Substitutions in a nanobody against a VapC family toxin

The starting design was a nanobody modelled against a bacterial VapC family toxin from a type II toxin-antitoxin system. It sat with all three CDR loops and part of its framework against a patch of helices and loops. All structures and binding effects described here were predicted by computation, and none was measured.

Target sequence: MSSRLLLDTHVALWWFSANPRLNAESLEEIAQSECWLSAASVWEVAIKFKLGKLPITPTAFLVAANVGGFRLLNITPSHTIATADLPVFHSDPFDRLLLAQAKLEKLTLITADNTLLAYGKNVRCL

Starting nanobody: EVQLVESGGGVVQPGGSLRLSCVASRIDVSNHAMAWYRQTPGNQRDWLATILARGITSYADSVKGRFTVSRDNAKNTVYLQMNSLRPEDTALYYCRDVLDDYWGQGTLVTVSS

The predicted pose of the binder on its target:
């Protein structure tokens, strides 16, 4: 298995929690794959924490990623520029950034949002 | 249906300690992000502590160093150990399954001299 996965924020939270929304097959696949977490997801967690919508600090989220053996993906100007090339099917800036990063870095984006499948073969919905 | 049942609340003097329990049914607490909150009358629920599946914890500044979240997977129970209690810790305390958004009914803690 040589998959290179970029987990979106919710899938990463489910993985770190071993949440049953991730079935055993998905848990095993993620465990056997080269997994990445974007700084965009850490930022999204920080916003949700500050707003009281997610009681997980961005520091704890990052520690969980490190303990889980995830590689961290910085945001570069190339990533942000590439968001302008995405069709306007979806307006959430975090999702658009993750899509652009996955495309440029040749990662498969793993998401719970099936509307993102419209962006191409490098997107998988759980 | 998931149920979370808190217990262990009661009346304690300032400086005292209590351990709250949250017993879960129909979920395995080892597989969920679990959190504790508290609420005083007329106010929103305040986040206190979270424990993730791999034992990673975080705490609100107001309780850091005094409160400890832990769990016992064999009993399917999450704990909140509260030490050095103060009158301002008087509140109704709730357990939450964070990602699935289930809440318990709460257990009352009163800190008074």
């Amino acid at each position: 298995m040589s998959s290179r996965l970029l987990l979106d924020t919710h899938v990463a939270l489910w993985w770190f929690s071993a949440n049953p929304r991730l079935n055993a097959e998905s848990l095993e696949e993620i465990a056997q794959s080269e997994c990445w977490l974007s700084a965009a997801s850490v930022w999204e967690v920080a916003i949700k924490f500050k707003l009281g919508k997610l009681p997980i600090t961005p520091t704890a989220f990052l520690v969980a990623a490190n303990v889980g053996g995830f590689r961290l993906l910085n945001i570069t100007p190339s990533h942000t520029i590439a968001t302008a090339d995405l069709p306007v099917f979806h307006s959430d800036p975090f999702d658009r950034l993750l899509l652009a990063q996955a495309k440029l870095e040749k990662l498969t984006l793993i998401t719970a949002d099936n509307t993102l499948l419209a962006y191409g073969k490098n997107v998988r919905c759980l | 249906e998931v149920q979370l049942v808190e217990s262990g609340g009661g009346v304690v003097q300032p400086g005292g300690s209590l351990r709250l329990s949250c017993v879960a049914s129909r979920i395995d607490v080892s597989n969920h992000a679990m959190a504790w909150y508290r609420q005083t009358p007329g106010n929103q629920r305040d986040w206190l502590a979270t424990i993730l599946a791999r034992g990673i914890t975080s705490y609100a500044d107001s309780v850091k160093g005094r409160f400890t979240v832990s769990r016992d997977n064999a009993k399917n129970t999450v704990y909140l150990q509260m030490n050095s209690l103060r009158p301002e810790d008087t509140a109704l305390y709730y357990c939450r399954d964070v990602l699935d958004d289930y809440w318990g009914q709460g257990t009352l803690v009163t800190v008074s001299s």

Numbering is sequential along each chain rather than by an antibody scheme, and residues are the nanobody's unless marked as the target's. Tyr37, Trp47 and Val98 surrounded target Pro55, whose backbone formed a hydrogen bond with Thr50. In CDR1, Asn31 and His32 rested on target Ala18 and Pro20. In CDR2, Leu52 met target Ile56, while the nanobody's own Ile56 lay along a target helix. In CDR3, Leu99 leaned on target Leu13 and Trp14, and Asp100 formed a salt bridge with target Arg21.

Round 1 made the CDR1 substitutions S30G and A33H. Ser30 had no steady contact, and Ala33 only grazed target Ser17. Predicted affinity was far higher, and the variant became the working design. His33 hydrogen-bonded to the backbone of target Leu13 and lay against target Phe16 and Ser17, while Gly30 hardly reached the target. The Asn31 backbone also gained a bond to target Ser17. Histidine probably filled unused space while satisfying a backbone polar group, although the two substitutions were not tested separately.

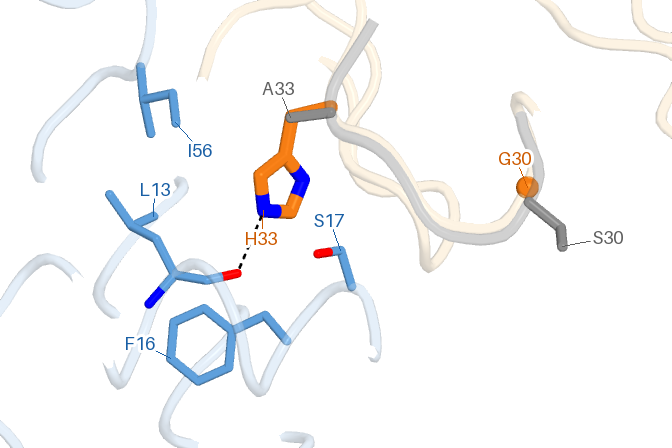
A33H and S30G near target Leu13, Phe16 and Ser17, with old side chains in gray, new ones in orange and target residues in blue. Dashes in these pictures mark polar contacts in a single prediction; the text counts only contacts that most of the models share.

Round 2 tried L52K and R54T in CDR2. Leu52 had nestled against target Ile56 and Ala60, and Arg54 had hydrogen-bonded to the backbone of target Phe16. The variant scored far below the working design and was dropped. It could not be placed reliably on the target. A charge in a nonpolar site, the loss of arginine's reach, or both may have been responsible.

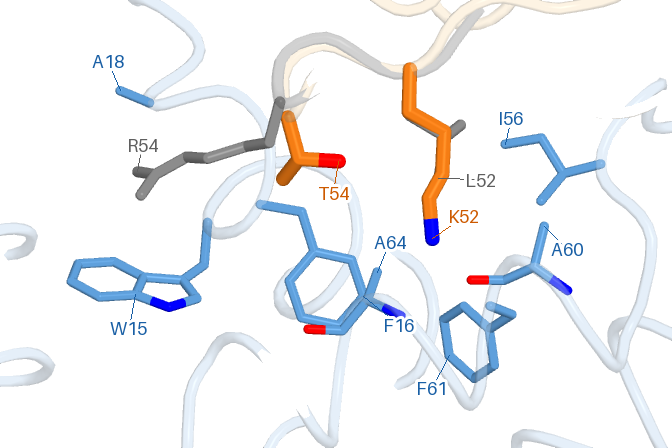
L52K and R54T laid onto the earlier pose, near target Phe16, Ile56 and Ala60.

Round 3 paired N31E with R54N, at the residues bonded to target Ser17 and Phe16, respectively. Predicted affinity was lower, so neither was kept. Both new residues made only glancing contacts and both bonds disappeared, with asparagine probably too short to stand in for arginine.

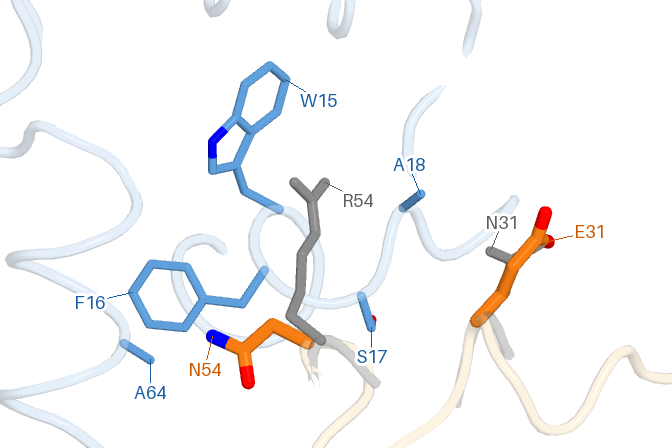
N31E and R54N beside target Phe16, Ser17, Ala18 and Ala64.

Round 4 introduced H32Y and, in CDR3, R96H. His32 had been brushing target Ser17, Asn19 and Pro20, and Arg96 target Lys53 and Pro55. The variant scored about level with the working design, which stayed in place. Tyr32 settled onto target Pro20, while His96 remained peripheral. The effects may have been small or may have cancelled.

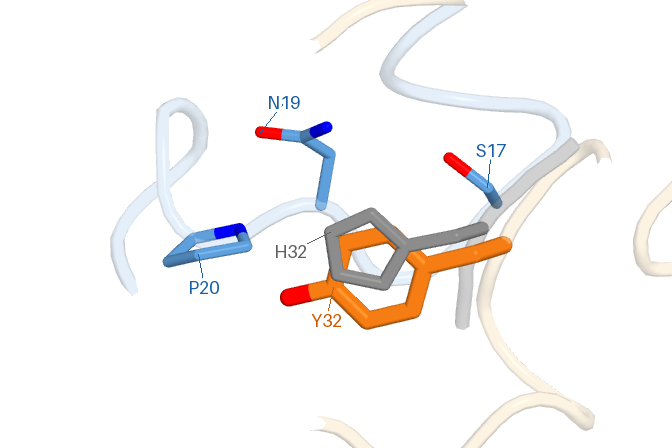
H32Y beside target Ser17, Asn19 and Pro20.

Round 5 changed CDR3 with L99Q and D100G. Leu99 had covered target Leu13 and Trp14, and Asp100 had paired with target Arg21. The result was expected to be a much weaker binder and was discarded. No dependable pose emerged. Glutamine plausibly suited the hydrophobic patch poorly, but glycine also removed a charge and may have loosened the loop.

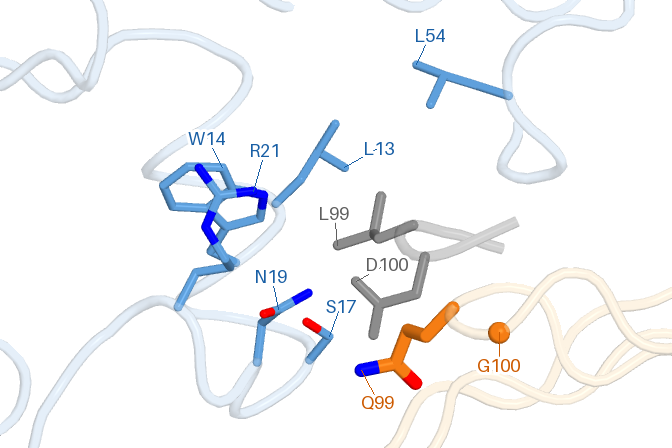
L99Q and D100G near target Leu13, Trp14 and Arg21.

Round 6 combined H33M with S58N. His33 had held its bond to the backbone of target Leu13, while Ser58 in CDR2 skimmed target Thr57. Predicted affinity was far lower, and the pair was rejected. Asn58 gained a bond to the backbone of target Thr57 and contacts nearby, but Met33 only grazed the target. Methionine cannot donate a side-chain hydrogen bond as histidine can, and that loss may have outweighed the gains.

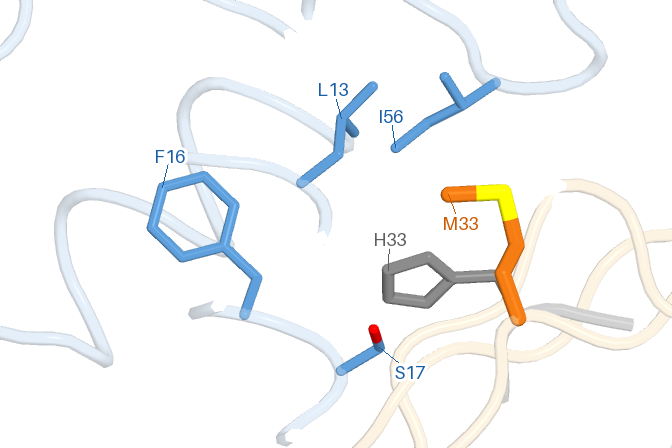
H33M beside target Leu13, Phe16 and Ser17.

Round 7 tested I56V and L99H. The nanobody's Ile56 had touched target Ala60, Val63 and Ala64, and Leu99 target Leu13 and Trp14. This variant scored far below the working design and was set aside. Val56 kept the same partners, but His99 turned to hydrogen-bond with target Ser17 and Asn19. Those polar bonds probably did not repay the lost hydrophobic contact, though the smaller valine may also have cost something.

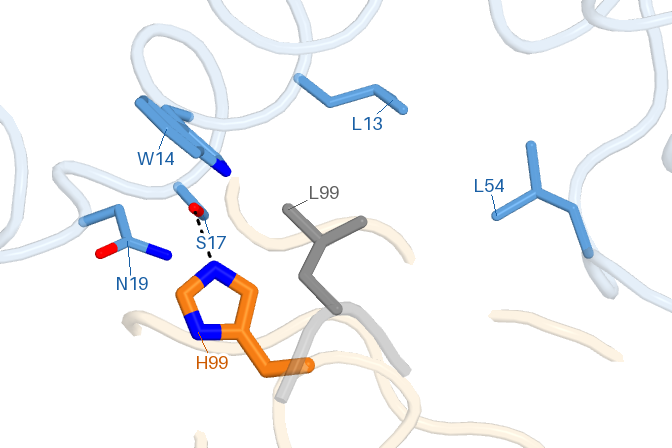
L99H among target Leu13, Trp14, Ser17 and Asn19.

Round 8 made L52I and S58R, where Leu52 had met target Ile56 and Ala60 and Ser58 lay lightly against target Thr57. Predicted affinity was much lower, and the working design stood. With no reliable pose, the cause was uncertain; either isoleucine's branching near the backbone or arginine's bulk could have crowded the interface.

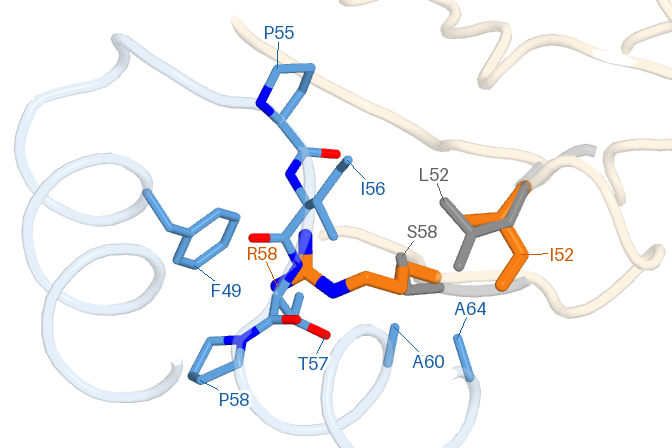
S58R and L52I laid onto the earlier pose, near target Ile56, Thr57 and Ala60.

Round 9 brought G30S and L99M. Gly30 had grazed target Ser17, and Leu99 still rested on target Leu13 and Trp14. The variant was expected to be a stronger binder and became the working design. Met99 kept both partners and also reached target His10, while the restored Ser30 stayed marginal and Asn31 added a bond to the backbone of target Ser17. A longer, flexible nonpolar chain probably fitted the patch better, although serine may have helped by steadying CDR1.

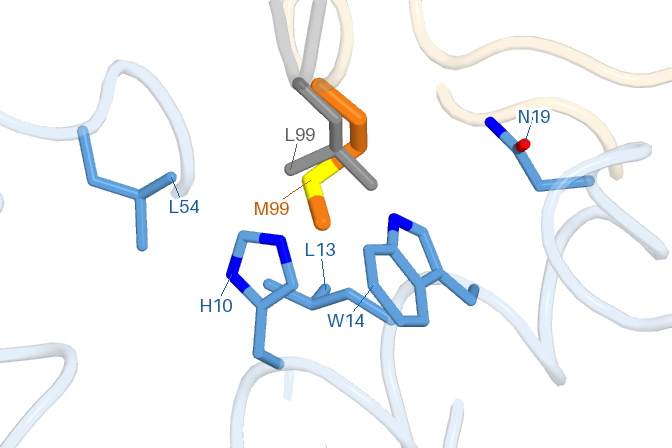
L99M against target His10, Leu13 and Trp14.

Round 10 tried H33V and A53W. His33 had engaged target Leu13, Phe16 and Ser17, and Ala53 in CDR2 had touched target Ser17. The pair scored far below the working design and was not retained. Val33 contacted only target Ile56, Trp53 reached target Phe16 and Gly68, and Asn31 lost its bonds to target Ser17. Losing histidine's bond probably hurt again, and tryptophan may have displaced CDR1.

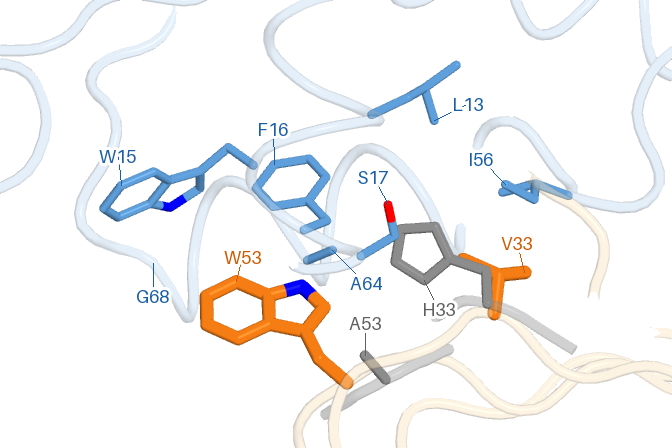
H33V and A53W near target Leu13, Phe16, Ile56 and Gly68.

Round 11 combined H32Y with A53G. His32 had lain loosely by target Ser17, Asn19 and Pro20, and Ala53 against target Ser17. Predicted affinity was higher, and both substitutions were carried forward. Tyr32 rested on target Pro20, a common pairing of aromatic ring and proline. Gly53 made little contact, but His33 gained packing against target Leu13 and Ile56. Since H32Y had brought no net gain alongside R96H, removing the methyl group at 53 may have mattered by letting CDR1 settle closer.

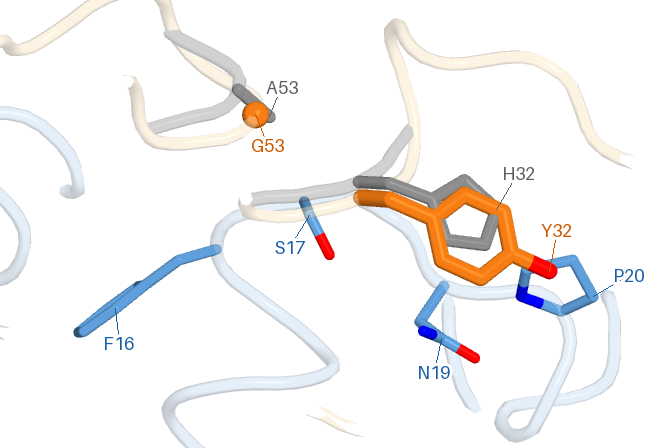
H32Y and A53G near target Phe16, Ser17 and Pro20.

Round 12 introduced R54Y and V98F. Arg54 had both bonded to and lain against target Phe16, and Val98 had touched target Pro55. Predicted affinity was essentially unchanged, and neither was adopted. Tyr54 spread across target Phe16, Ala64, Val67 and Gly68, and Phe98 across target Leu54, Pro55 and Ile56. The extra nonpolar contact may only have offset the lost arginine bond.

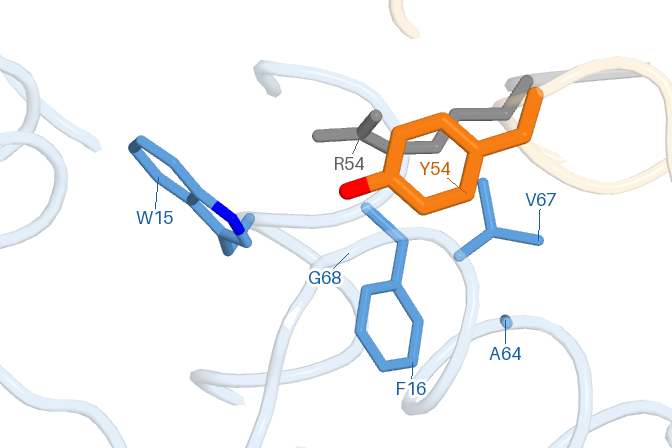
R54Y beside target Phe16, Ala64, Val67 and Gly68.

Round 13 tested Y32I and S58A. Tyr32 had covered target Pro20, while Ser58 skimmed target Thr57 and Ala60. The variant was expected to be a far weaker binder and was dropped. Ala58 sat much as serine had, but Ile32 left the proline and Asn31 lost its hold on target Ser17 and Ala18. This suggested that the flat ring had helped seat CDR1.

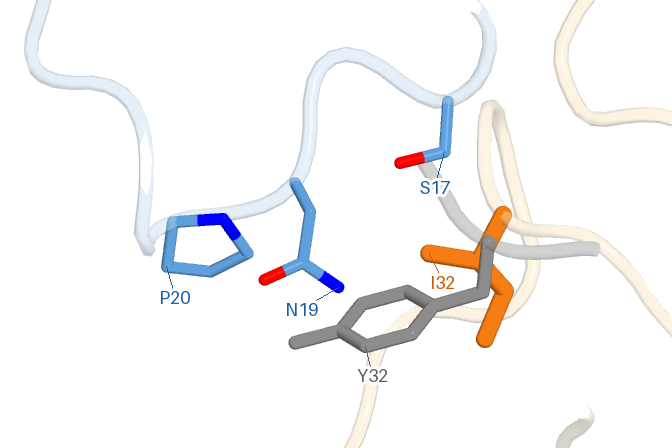
Y32I near target Ser17, Asn19 and Pro20.

Round 14 made G53R and R96F. Gly53 had only brushed target Ser17, and Arg96 target Lys53 and Pro55. The result scored far below the working design, which was retained. No trustworthy pose was found. Arginine may have been too large for position 53, as tryptophan may have been, but an effect of Phe96 could not be excluded.

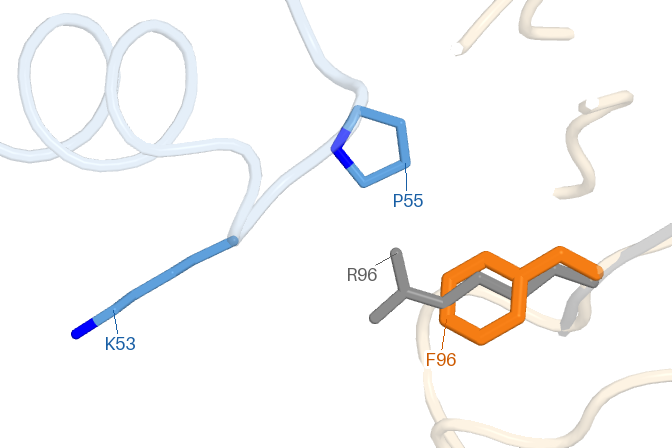
R96F laid onto the earlier pose, near target Lys53 and Pro55.

Round 15 placed N31D and Y32E in CDR1. Asn31 had engaged target Ser17 and Ala18, and Tyr32 target Pro20. Predicted affinity was lower, and the pair was left behind. Asp31 kept the backbone bond, Glu32 bonded to target Asn19, and Asp100 regained its lapsed salt bridge to target Arg21. These polar gains apparently failed to replace the packing lost at target Ala18 and Pro20.

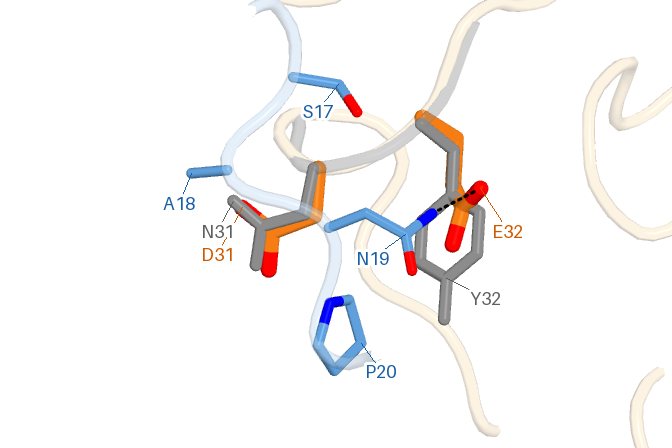
N31D and Y32E along target Ser17, Ala18, Asn19 and Pro20.

Round 16 tried S30A and N31H. Ser30 had grazed target Ser17, while Asn31 bonded to that residue and touched target Ala18. The variant scored about the same as the working design and did not replace it. Ala30 stayed marginal, and His31 preserved asparagine's contacts and added a bond to the backbone of target Ser17, with no evident benefit.

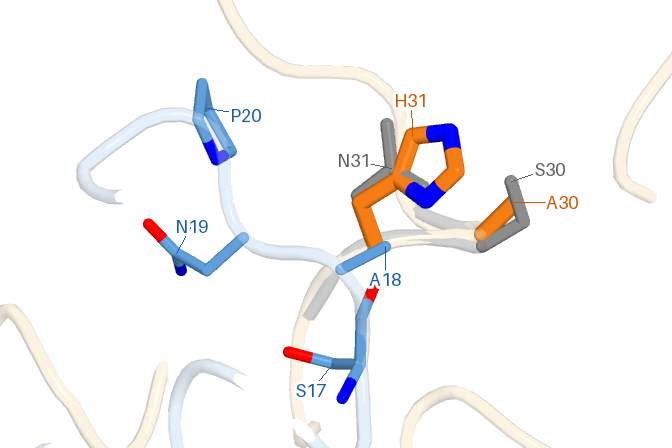
N31H and S30A beside target Ser17 and Ala18.

The best design was therefore the one from round 11, differing from the start by H32Y, A33H, A53G and L99M. Its predicted affinity was far higher than the starting nanobody's, and its interface was modelled with confidence.

Final nanobody: EVQLVESGGGVVQPGGSLRLSCVASRIDVSNYHMAWYRQTPGNQRDWLATILGRGITSYADSVKGRFTVSRDNAKNTVYLQMNSLRPEDTALYYCRDVMDDYWGQGTLVTVSS

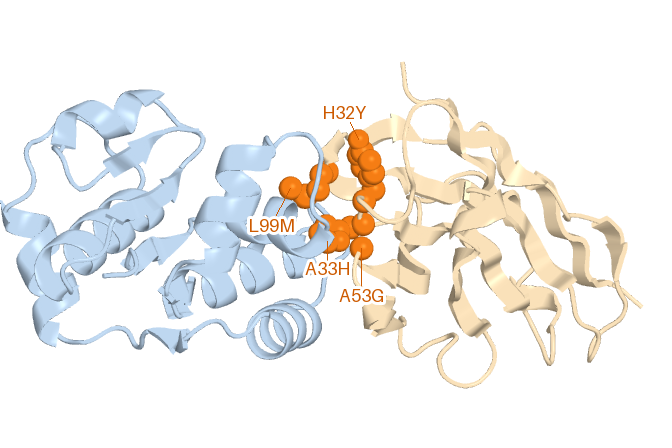
The whole final complex, with the target in pale blue, the nanobody in pale orange and the side chains that differ from the start as orange spheres.

Because substitutions came in pairs, preferences at single positions remain inferences. The predictions favored histidine at 33, bonded to the backbone of target Leu13, an aromatic ring at 32 over target Pro20, and a very small residue at 53. At 99 they favored a flexible nonpolar chain against target His10, Leu13 and Trp14. The best design also kept Ala35, Tyr37, Trp47, Thr50 and Val98 around target Pro55, Leu52 and Ile56 on the neighboring nonpolar surface, and Arg54 at the backbone of target Phe16. Positions 30 and 31 allowed some variety, although both variants with an acid at 31 scored lower. The predictions argued against replacing His33, putting a polar residue at 99, adding bulk at 53, removing the ring at 32 or disturbing Leu52, and new hydrogen bonds did not appear to make up for lost nonpolar packing.